The target was sheep interferon tau-1: CYLSRKLMLDARENLKLLDRMNRLSPHSCLQDRKDFGLPQEMVEGDQLQKDQAFPVLYEMLQQSFNLFYTEHSSAAWDTTLLEQLCTGLQQQLDHLDTCRGQVMGEEDSELGNMDPIVTVKKYFQGIYDYLQEKGYSDCAWEIVRVEMMRALTVSTTLQKRLTKMGGDLNSP

The starting binder was a nanobody, numbered sequentially along its chain: EVQVVESGGGLVQPGGSLRLSCAASGFTSLGFFQAIAWYRQAPGNQHERVAIIELKTYTKYPDSVKGRFTISRDNAKNTGYLQMNSLKSEDTAVYYCARIRYIGGPNDYYEYWGQGTQVTVSS

Every structure and binding effect described here was predicted by computation, and none was measured in an experiment.

The first step was Glu54→Arg/Arg101→Lys, and its predicted affinity was compromised. In the binder's CDR2 loop, Arg54 kept the glutamate's contact with target Tyr69 and also reached Phe65. In CDR3, Arg101 had formed a salt bridge with target Glu71, whereas the shorter lysine only rested against it. Losing that charge pairing may have been the cost, although this step alone could not separate the mutations. The starting design remained the parent.

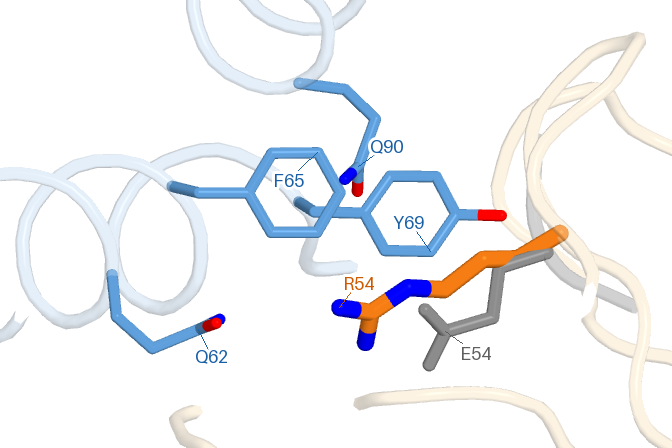
Binder Glu54→Arg is shown with the old side chain in gray, the new one in orange, and target Gln62, Phe65, Tyr69 and Gln90 in blue. Here and below, any dashes link polar atoms that lie close in one sampled model; the text counts only contacts that most of the models share.

The Phe33→His/Glu54→Met/Leu55→Gly/Asp108→Ser variant's computed affinity probably stayed level with the parent's. In CDR1, His33 kept the phenylalanine's contacts and added a hydrogen bond to the backbone of target Phe68. Gly55 gave up the leucine's packing against target Phe65, Tyr69, Cys86 and Gln90, while binder Met54 picked up Phe65 and a backbone hydrogen bond to Gln90. Binder position 108 had been marginal to begin with. Gains and losses may have cancelled, and the parent was kept.

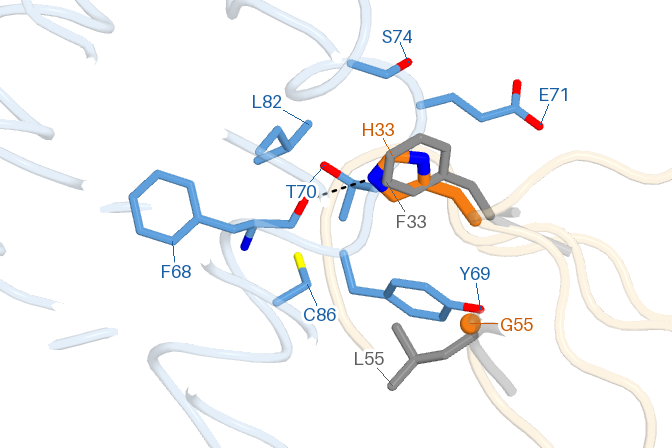
Binder Phe33→His/Leu55→Gly is shown with target Phe68, Tyr69, Ser74, Leu82 and Cys86.

The Phe33→Ile mutation seemed to help predicted binding slightly. Isoleucine stayed against target Tyr69, Thr70 and Ser74 and gained a backbone hydrogen bond to Tyr69, but no longer reached Leu82. The neighbouring binder Phe32 exchanged target Cys86 for Thr79 and Leu82, and binder Lys56 formed a salt bridge with target Glu83. The smaller side chain may have let the loop settle differently. This variant became the parent.

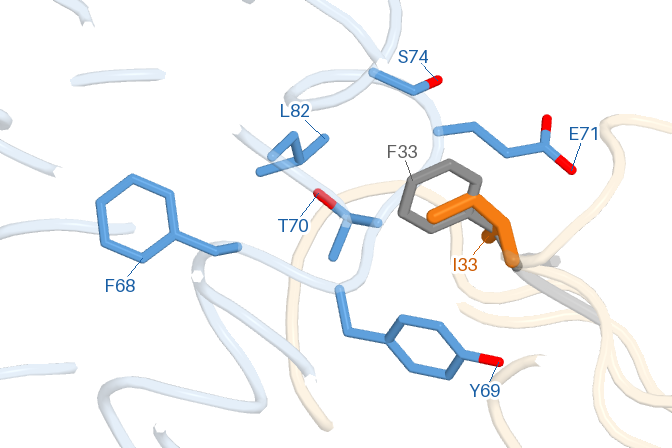
Binder Phe33→Ile is shown among target Tyr69, Thr70, Ser74 and Leu82.

What Ile33→Phe/Glu54→Arg did to modelled binding was improve it. The restored Phe33 regained target Leu82. Where Glu54 had touched only target Tyr69, arginine also lay against Phe65 and hydrogen-bonded to Gln90. This new parent differed from the start only by Arg54, so the net gain belonged to that mutation, plausibly because arginine offers a long stem for aromatic rings and a polar tip for an amide. The first step's variant was this same sequence plus Lys101, which pointed to lysine as the liability there.

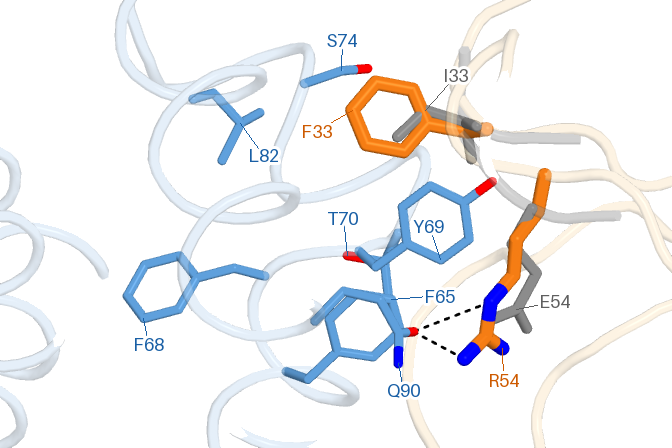
Binder Ile33→Phe/Glu54→Arg is shown with target Phe65, Tyr69, Leu82 and Gln90.

The Phe33→Met variant was expected to keep the parent's affinity. Flexible, hydrophobic methionine covered the same target residues as the ring had, namely Tyr69, Thr70, Ser74 and Leu82, suggesting that this patch did not require an aromatic partner. Nearby, CDR1 gained contact with target Thr79, while binder Phe32 lost some packing and binder Arg54 lost its hydrogen bond. The mutation was not kept.

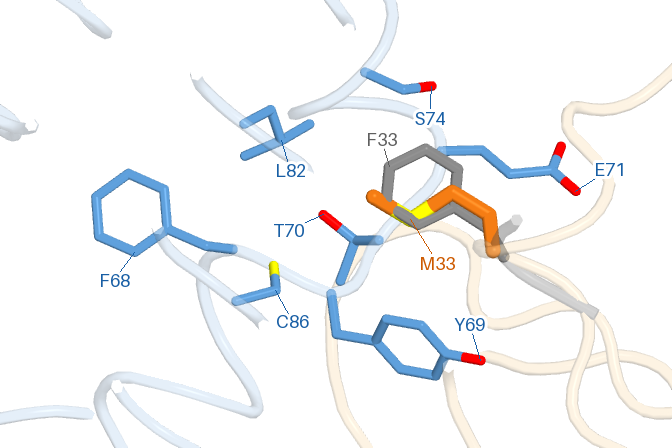
Binder Phe33→Met is shown beside target Tyr69, Thr70, Ser74 and Leu82.

For Ile103→His/Gly105→Thr, predicted affinity was compromised. In CDR3, Ile103 had packed against target Glu71 and His72 and paired with both through main-chain hydrogen bonds. Histidine retained only the packing on Glu71, and binder Thr105, like the glycine before it, merely grazed the target. A side-chain swap can disturb bonds made by the backbone, and that may have been the problem here, though neither mutation was tried alone. Both were dropped.

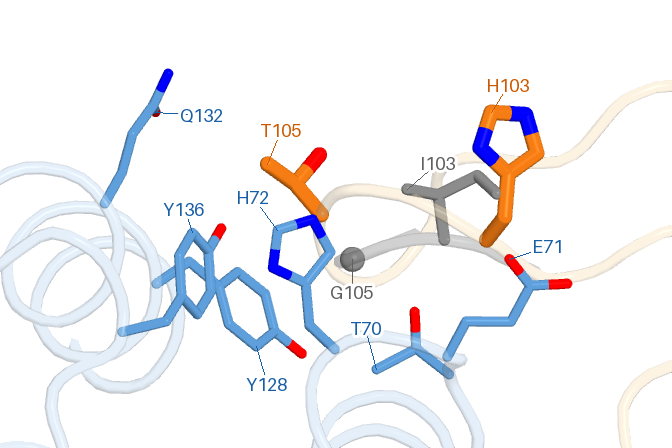
Binder Ile103→His/Gly105→Thr is shown with target Thr70, Glu71, His72 and Tyr128.

The Thr28→Gly/Tyr58→Arg variant's computed affinity probably sank below the parent's. Binder position 28 made no lasting target contact in either form. Binder Tyr58, in CDR2, had touched target Gln90 and hydrogen-bonded to Asp94; arginine formed salt bridges with Asp94 and Asp97 and also reached Gln62, Phe65 and Leu93. These attractive contacts did not explain the result. The cost might have come from a more flexible CDR1, or from the bonds that binder Arg54 and Lys56 lost to target Gln90 and Glu83. The parent stood.

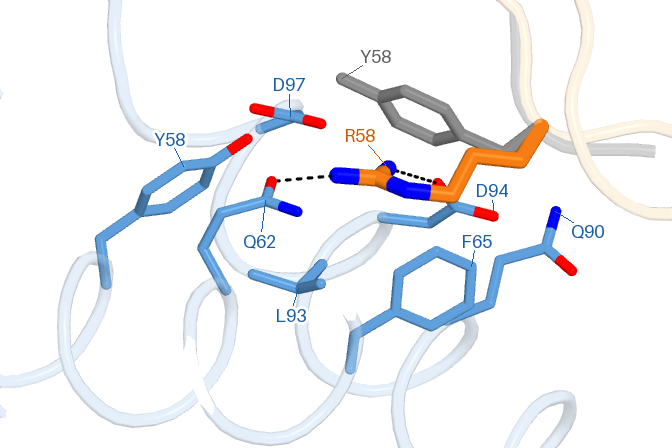
Binder Tyr58→Arg is shown near target Gln62, Gln90, Asp94 and Asp97, with the old binder laid onto the new pose.

The Tyr58→Met/Lys60→His/Tyr102→Val/Asp108→Asn step seemed to hurt predicted binding. Binder Met58 lacked the tyrosine's hydrogen bond to target Asp94, and binder His60 lost the lysine's salt bridge to target Asp97. In CDR3, Val102 kept its main-chain bond to target Glu71 but leaned on Thr70 instead of Tyr69, while binder position 108 stayed peripheral. Letting go of the target's aspartates was one plausible cause, and nothing was carried forward.

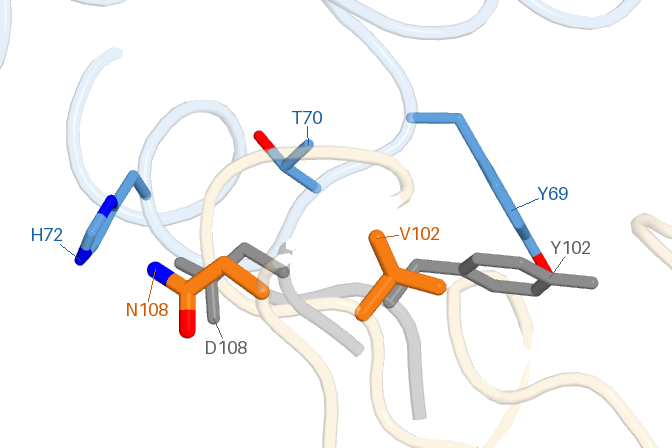
Binder Tyr102→Val/Asp108→Asn is shown with target Tyr69, Thr70 and His72.

What Tyr102→Ile/Gly105→Phe did to modelled binding was essentially nothing. Binder Ile102 preserved the contact with target Tyr69 and the main-chain bond to Glu71, and added Thr70. Binder Phe105 spread across target Gln63, Asn66, Leu67, Phe124 and Tyr128, where glycine had made hardly any contact. The larger footprint brought no net predicted benefit, for reasons the contacts did not reveal, and the parent was retained.

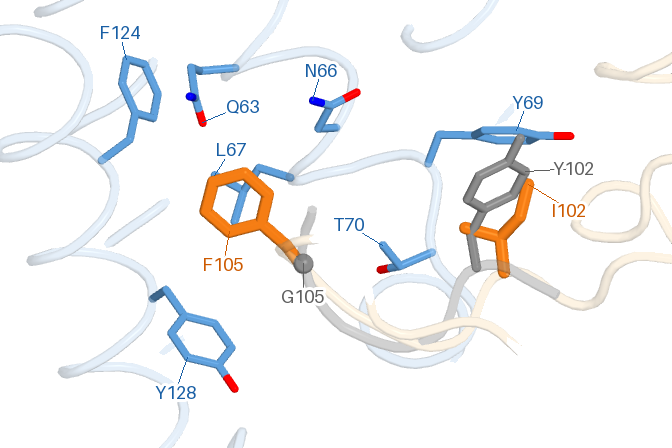
Binder Tyr102→Ile/Gly105→Phe is shown with target Asn66, Leu67, Tyr69, Phe124 and Tyr128.

The Phe33→Ser/Lys56→Asn variant was expected to match the parent's affinity. Binder Ser33 lost target Ser74 and Leu82 but hydrogen-bonded to the backbone of Glu71, and binder Phe32 took over the Leu82 contact. Binder Asn56 gave up the salt bridge to target Glu83. Neither the ring nor that bridge appeared essential, perhaps because other contacts compensated. The parent was unchanged.

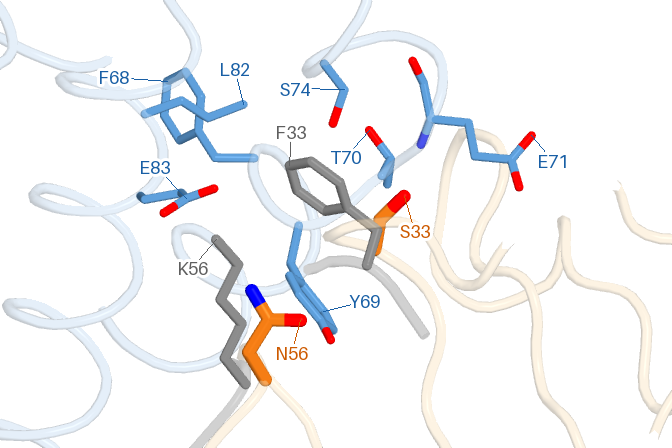
Binder Phe33→Ser/Lys56→Asn is shown with target Tyr69, Glu71, Leu82 and Glu83.

For Leu55→Gly/Tyr58→Arg/Arg101→Lys/Tyr110→Glu, predicted affinity was improved. Binder Arg58 formed salt bridges with target Asp94 and Asp97, lay along Gln90 and Leu93, and hydrogen-bonded to the target's own Tyr58. Binder Gly55 shed the leucine's packing but kept its backbone bond to target Tyr69, and its neighbours Arg54 and Lys56 now made backbone hydrogen bonds to target Gln90. Binder Lys101 again touched target Glu71 without a salt bridge, while binder Ser29 gained a hydrogen bond to that glutamate. Binder position 110 stayed off the interface.

Arg58 had earlier appeared in a losing variant that still had Leu55, so removing the leucine may have let CDR2 sit in a way that suited the arginine. No mutation was isolated, however, and all four passed into the new parent.

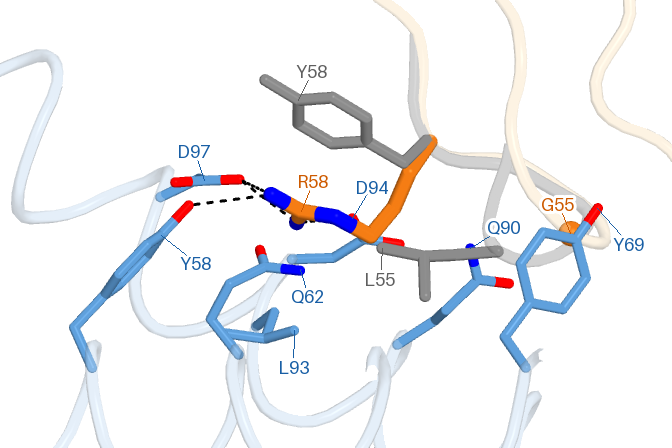
Binder Leu55→Gly/Tyr58→Arg is shown with target Tyr69, Gln90, Asp94 and Asp97, with the old binder laid onto the new pose.

The Ser29→His/Gln34→Phe/Lys56→Asn/Ile103→Leu variant's computed affinity probably stayed level with the parent's. Binder His29 lost the hydrogen bond to target Glu71, and binder position 34 still only brushed target Tyr69. Binder Asn56 kept the backbone bond to target Gln90, an interaction that needs no particular side chain. Binder Leu103 retained packing on target Glu71 and main-chain pairing with His72, so a similar aliphatic residue seemed tolerable. None of these was adopted.

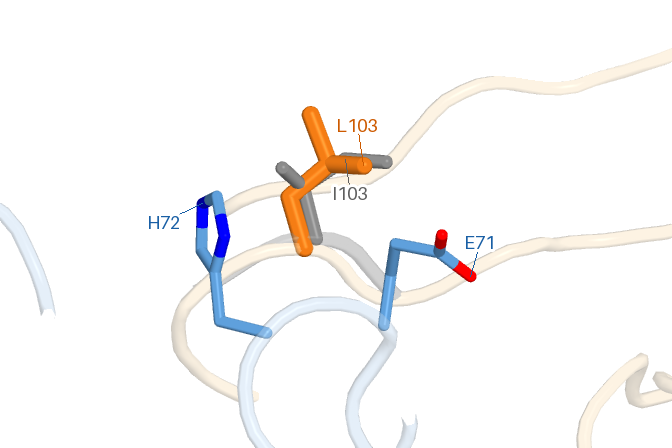
Binder Ile103→Leu is shown beside target Glu71 and His72.

The Leu30→Ser/Phe32→Arg/Arg54→Ile/Ile103→Tyr step seemed to weaken predicted binding. Binder Arg32 gained a salt bridge with target Glu83 but lost the ring's packing against Tyr69 and Cys86. Binder Tyr103 still touched target Glu71 and His72, yet lost the main-chain pairing, as histidine had. Binder Ile54 preserved the arginine's contacts, and position 30 stayed marginal. The changes at binder positions 32 and 103 were therefore the likelier causes, and the variant was set aside.

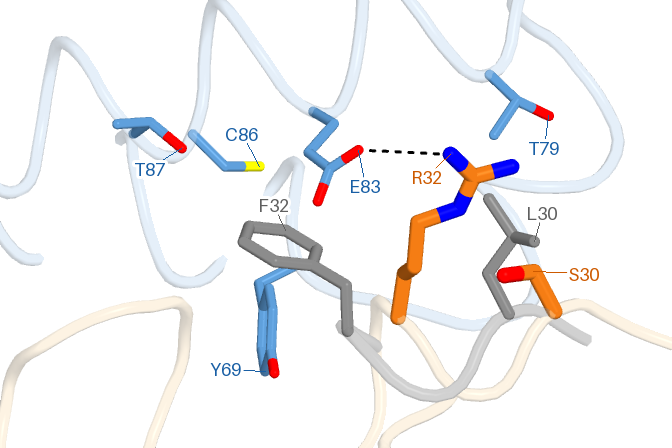
Binder Leu30→Ser/Phe32→Arg is shown with target Tyr69, Thr79, Glu83 and Cys86.

What Lys101→His did to modelled binding was reduce it. Histidine kept the contact with target Glu71 and even added a hydrogen bond, but binder Ser29 lost its own bond to that residue, and binder Arg58 lost its salt bridge to target Asp94. Histidine is mostly uncharged at neutral pH, so this single mutation suggested that positive charge near the glutamate mattered more than an extra hydrogen bond. Lysine stayed.

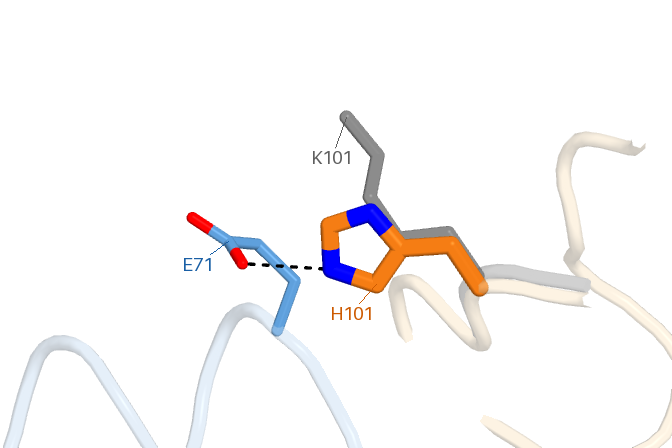
Binder Lys101→His is shown beside target Glu71.

The Gly55→Ile/Arg58→Tyr variant was expected to lose a great deal of affinity. Binder Ile55 packed broadly against target Phe65, Tyr69, Cys86, Thr87 and Gln90, but the backbone hydrogen bonds from binder positions 54 to 56 disappeared. Binder Tyr58 touched only target Gln90, without the salt bridges to Asp94 and Asp97. Added hydrophobic contact apparently could not replace this polar network, and the parent was kept.

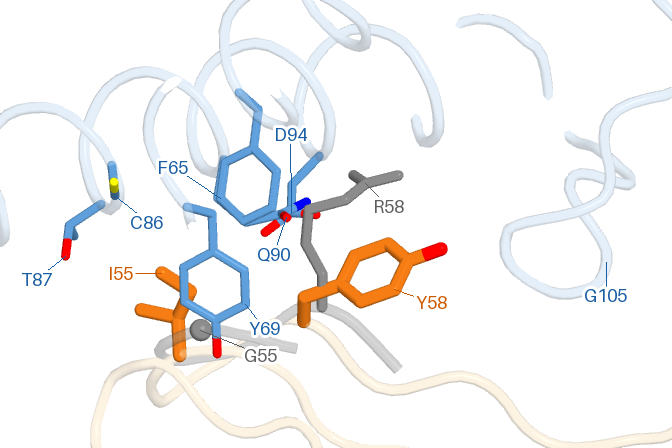
Binder Gly55→Ile/Arg58→Tyr is shown with target Phe65, Tyr69, Cys86, Gln90 and Asp94.

For Phe33→His/Arg54→Met/Arg58→Tyr/Lys101→Arg, predicted affinity was severely compromised. Binder His33 and Met54 largely preserved their predecessors' contacts, and binder Arg101 regained the salt bridge to target Glu71. Binder Tyr58 hydrogen-bonded to target Tyr58 and Gln62 but left the aspartates, while binder Lys56 lost its backbone bond to target Gln90. This step and the previous one shared the removal of binder Arg58, which implicated it without isolating it. The mutations were discarded.

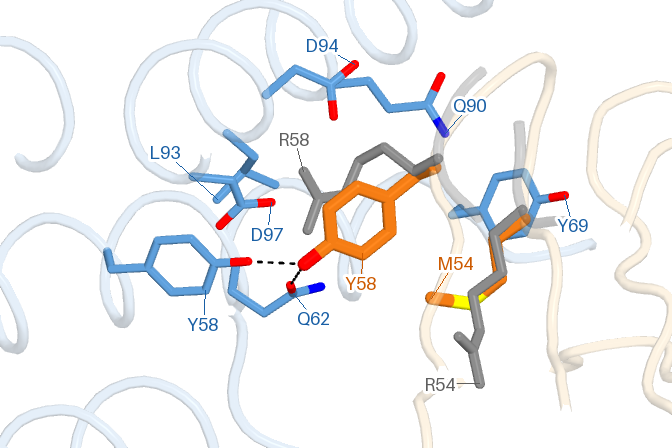
Binder Arg54→Met/Arg58→Tyr is shown with target Tyr58, Gln62, Gln90, Asp94 and Asp97.

The Gln34→Ile/Lys101→Asn/Tyr102→Lys/Ile103→Tyr variant's computed affinity probably sank far below the parent's. It could not be placed reliably on the target, so its contacts were unknown. In the parent, binder Gln34 had been peripheral, whereas binder residues 101 to 103 had held the target from Tyr69 to His72. Replacing that whole CDR3 stretch may have removed an anchor, and the parent stood.

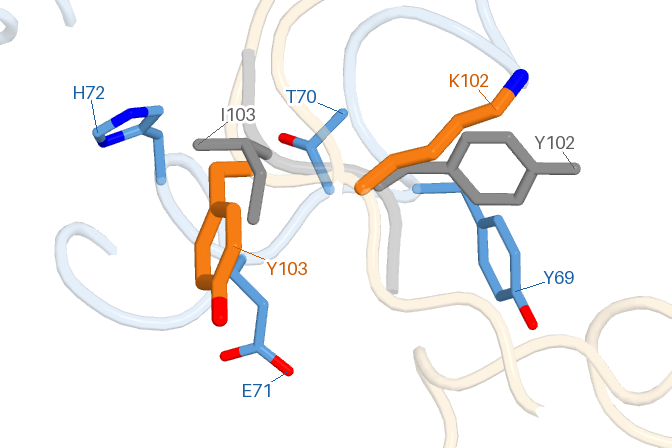
Binder Tyr102→Lys/Ile103→Tyr is shown with target Tyr69, Thr70, Glu71 and His72.

The best design overall carried Glu54→Arg/Leu55→Gly/Tyr58→Arg/Arg101→Lys/Tyr110→Glu. It had a confidently modelled interface and was predicted to bind far better than the start. Its sequence was: EVQVVESGGGLVQPGGSLRLSCAASGFTSLGFFQAIAWYRQAPGNQHERVAIIRGKTRTKYPDSVKGRFTISRDNAKNTGYLQMNSLKSEDTAVYYCARIKYIGGPNDYEEYWGQGTQVTVSS

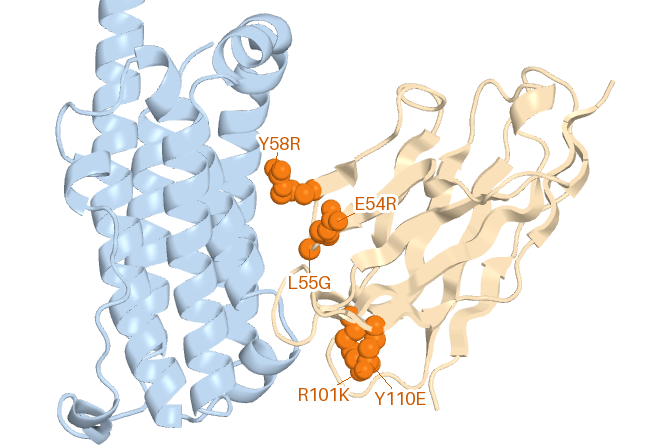
The whole final complex is shown with the target in pale blue, the binder in pale orange, and side chains that differ from the start as orange spheres.

The predictions favored a binder that held both the target's Tyr69 to His72 stretch and the helical face bearing Gln90, Asp94 and Asp97. On the first surface, they favored Phe32 in CDR1 against target Tyr69, a positive residue at binder position 101 near target Glu71, and main-chain pairing from binder positions 102 and 103, with isoleucine or leucine at 103. Although the best design carried Lys101, arginine did better in the only comparison that isolated the two. Binder position 33 accepted varied side chains. On the second surface, they favored binder Arg54 against target Phe65, together with binder Gly55 and Arg58, a combination that bonded the CDR2 backbone to target Gln90 and put a positive charge at the aspartates.

The predictions went against variants with histidine or tyrosine at binder position 103, an uncharged residue at 101, or arginine at 32, and against giving up Arg58 once Gly55 was present, though most of these mutations came in groups. Extra bulk at binder positions 55 or 105 showed no predicted benefit over the designs it was added to, and the favored course was to preserve the backbone hydrogen bonds and complementary charges.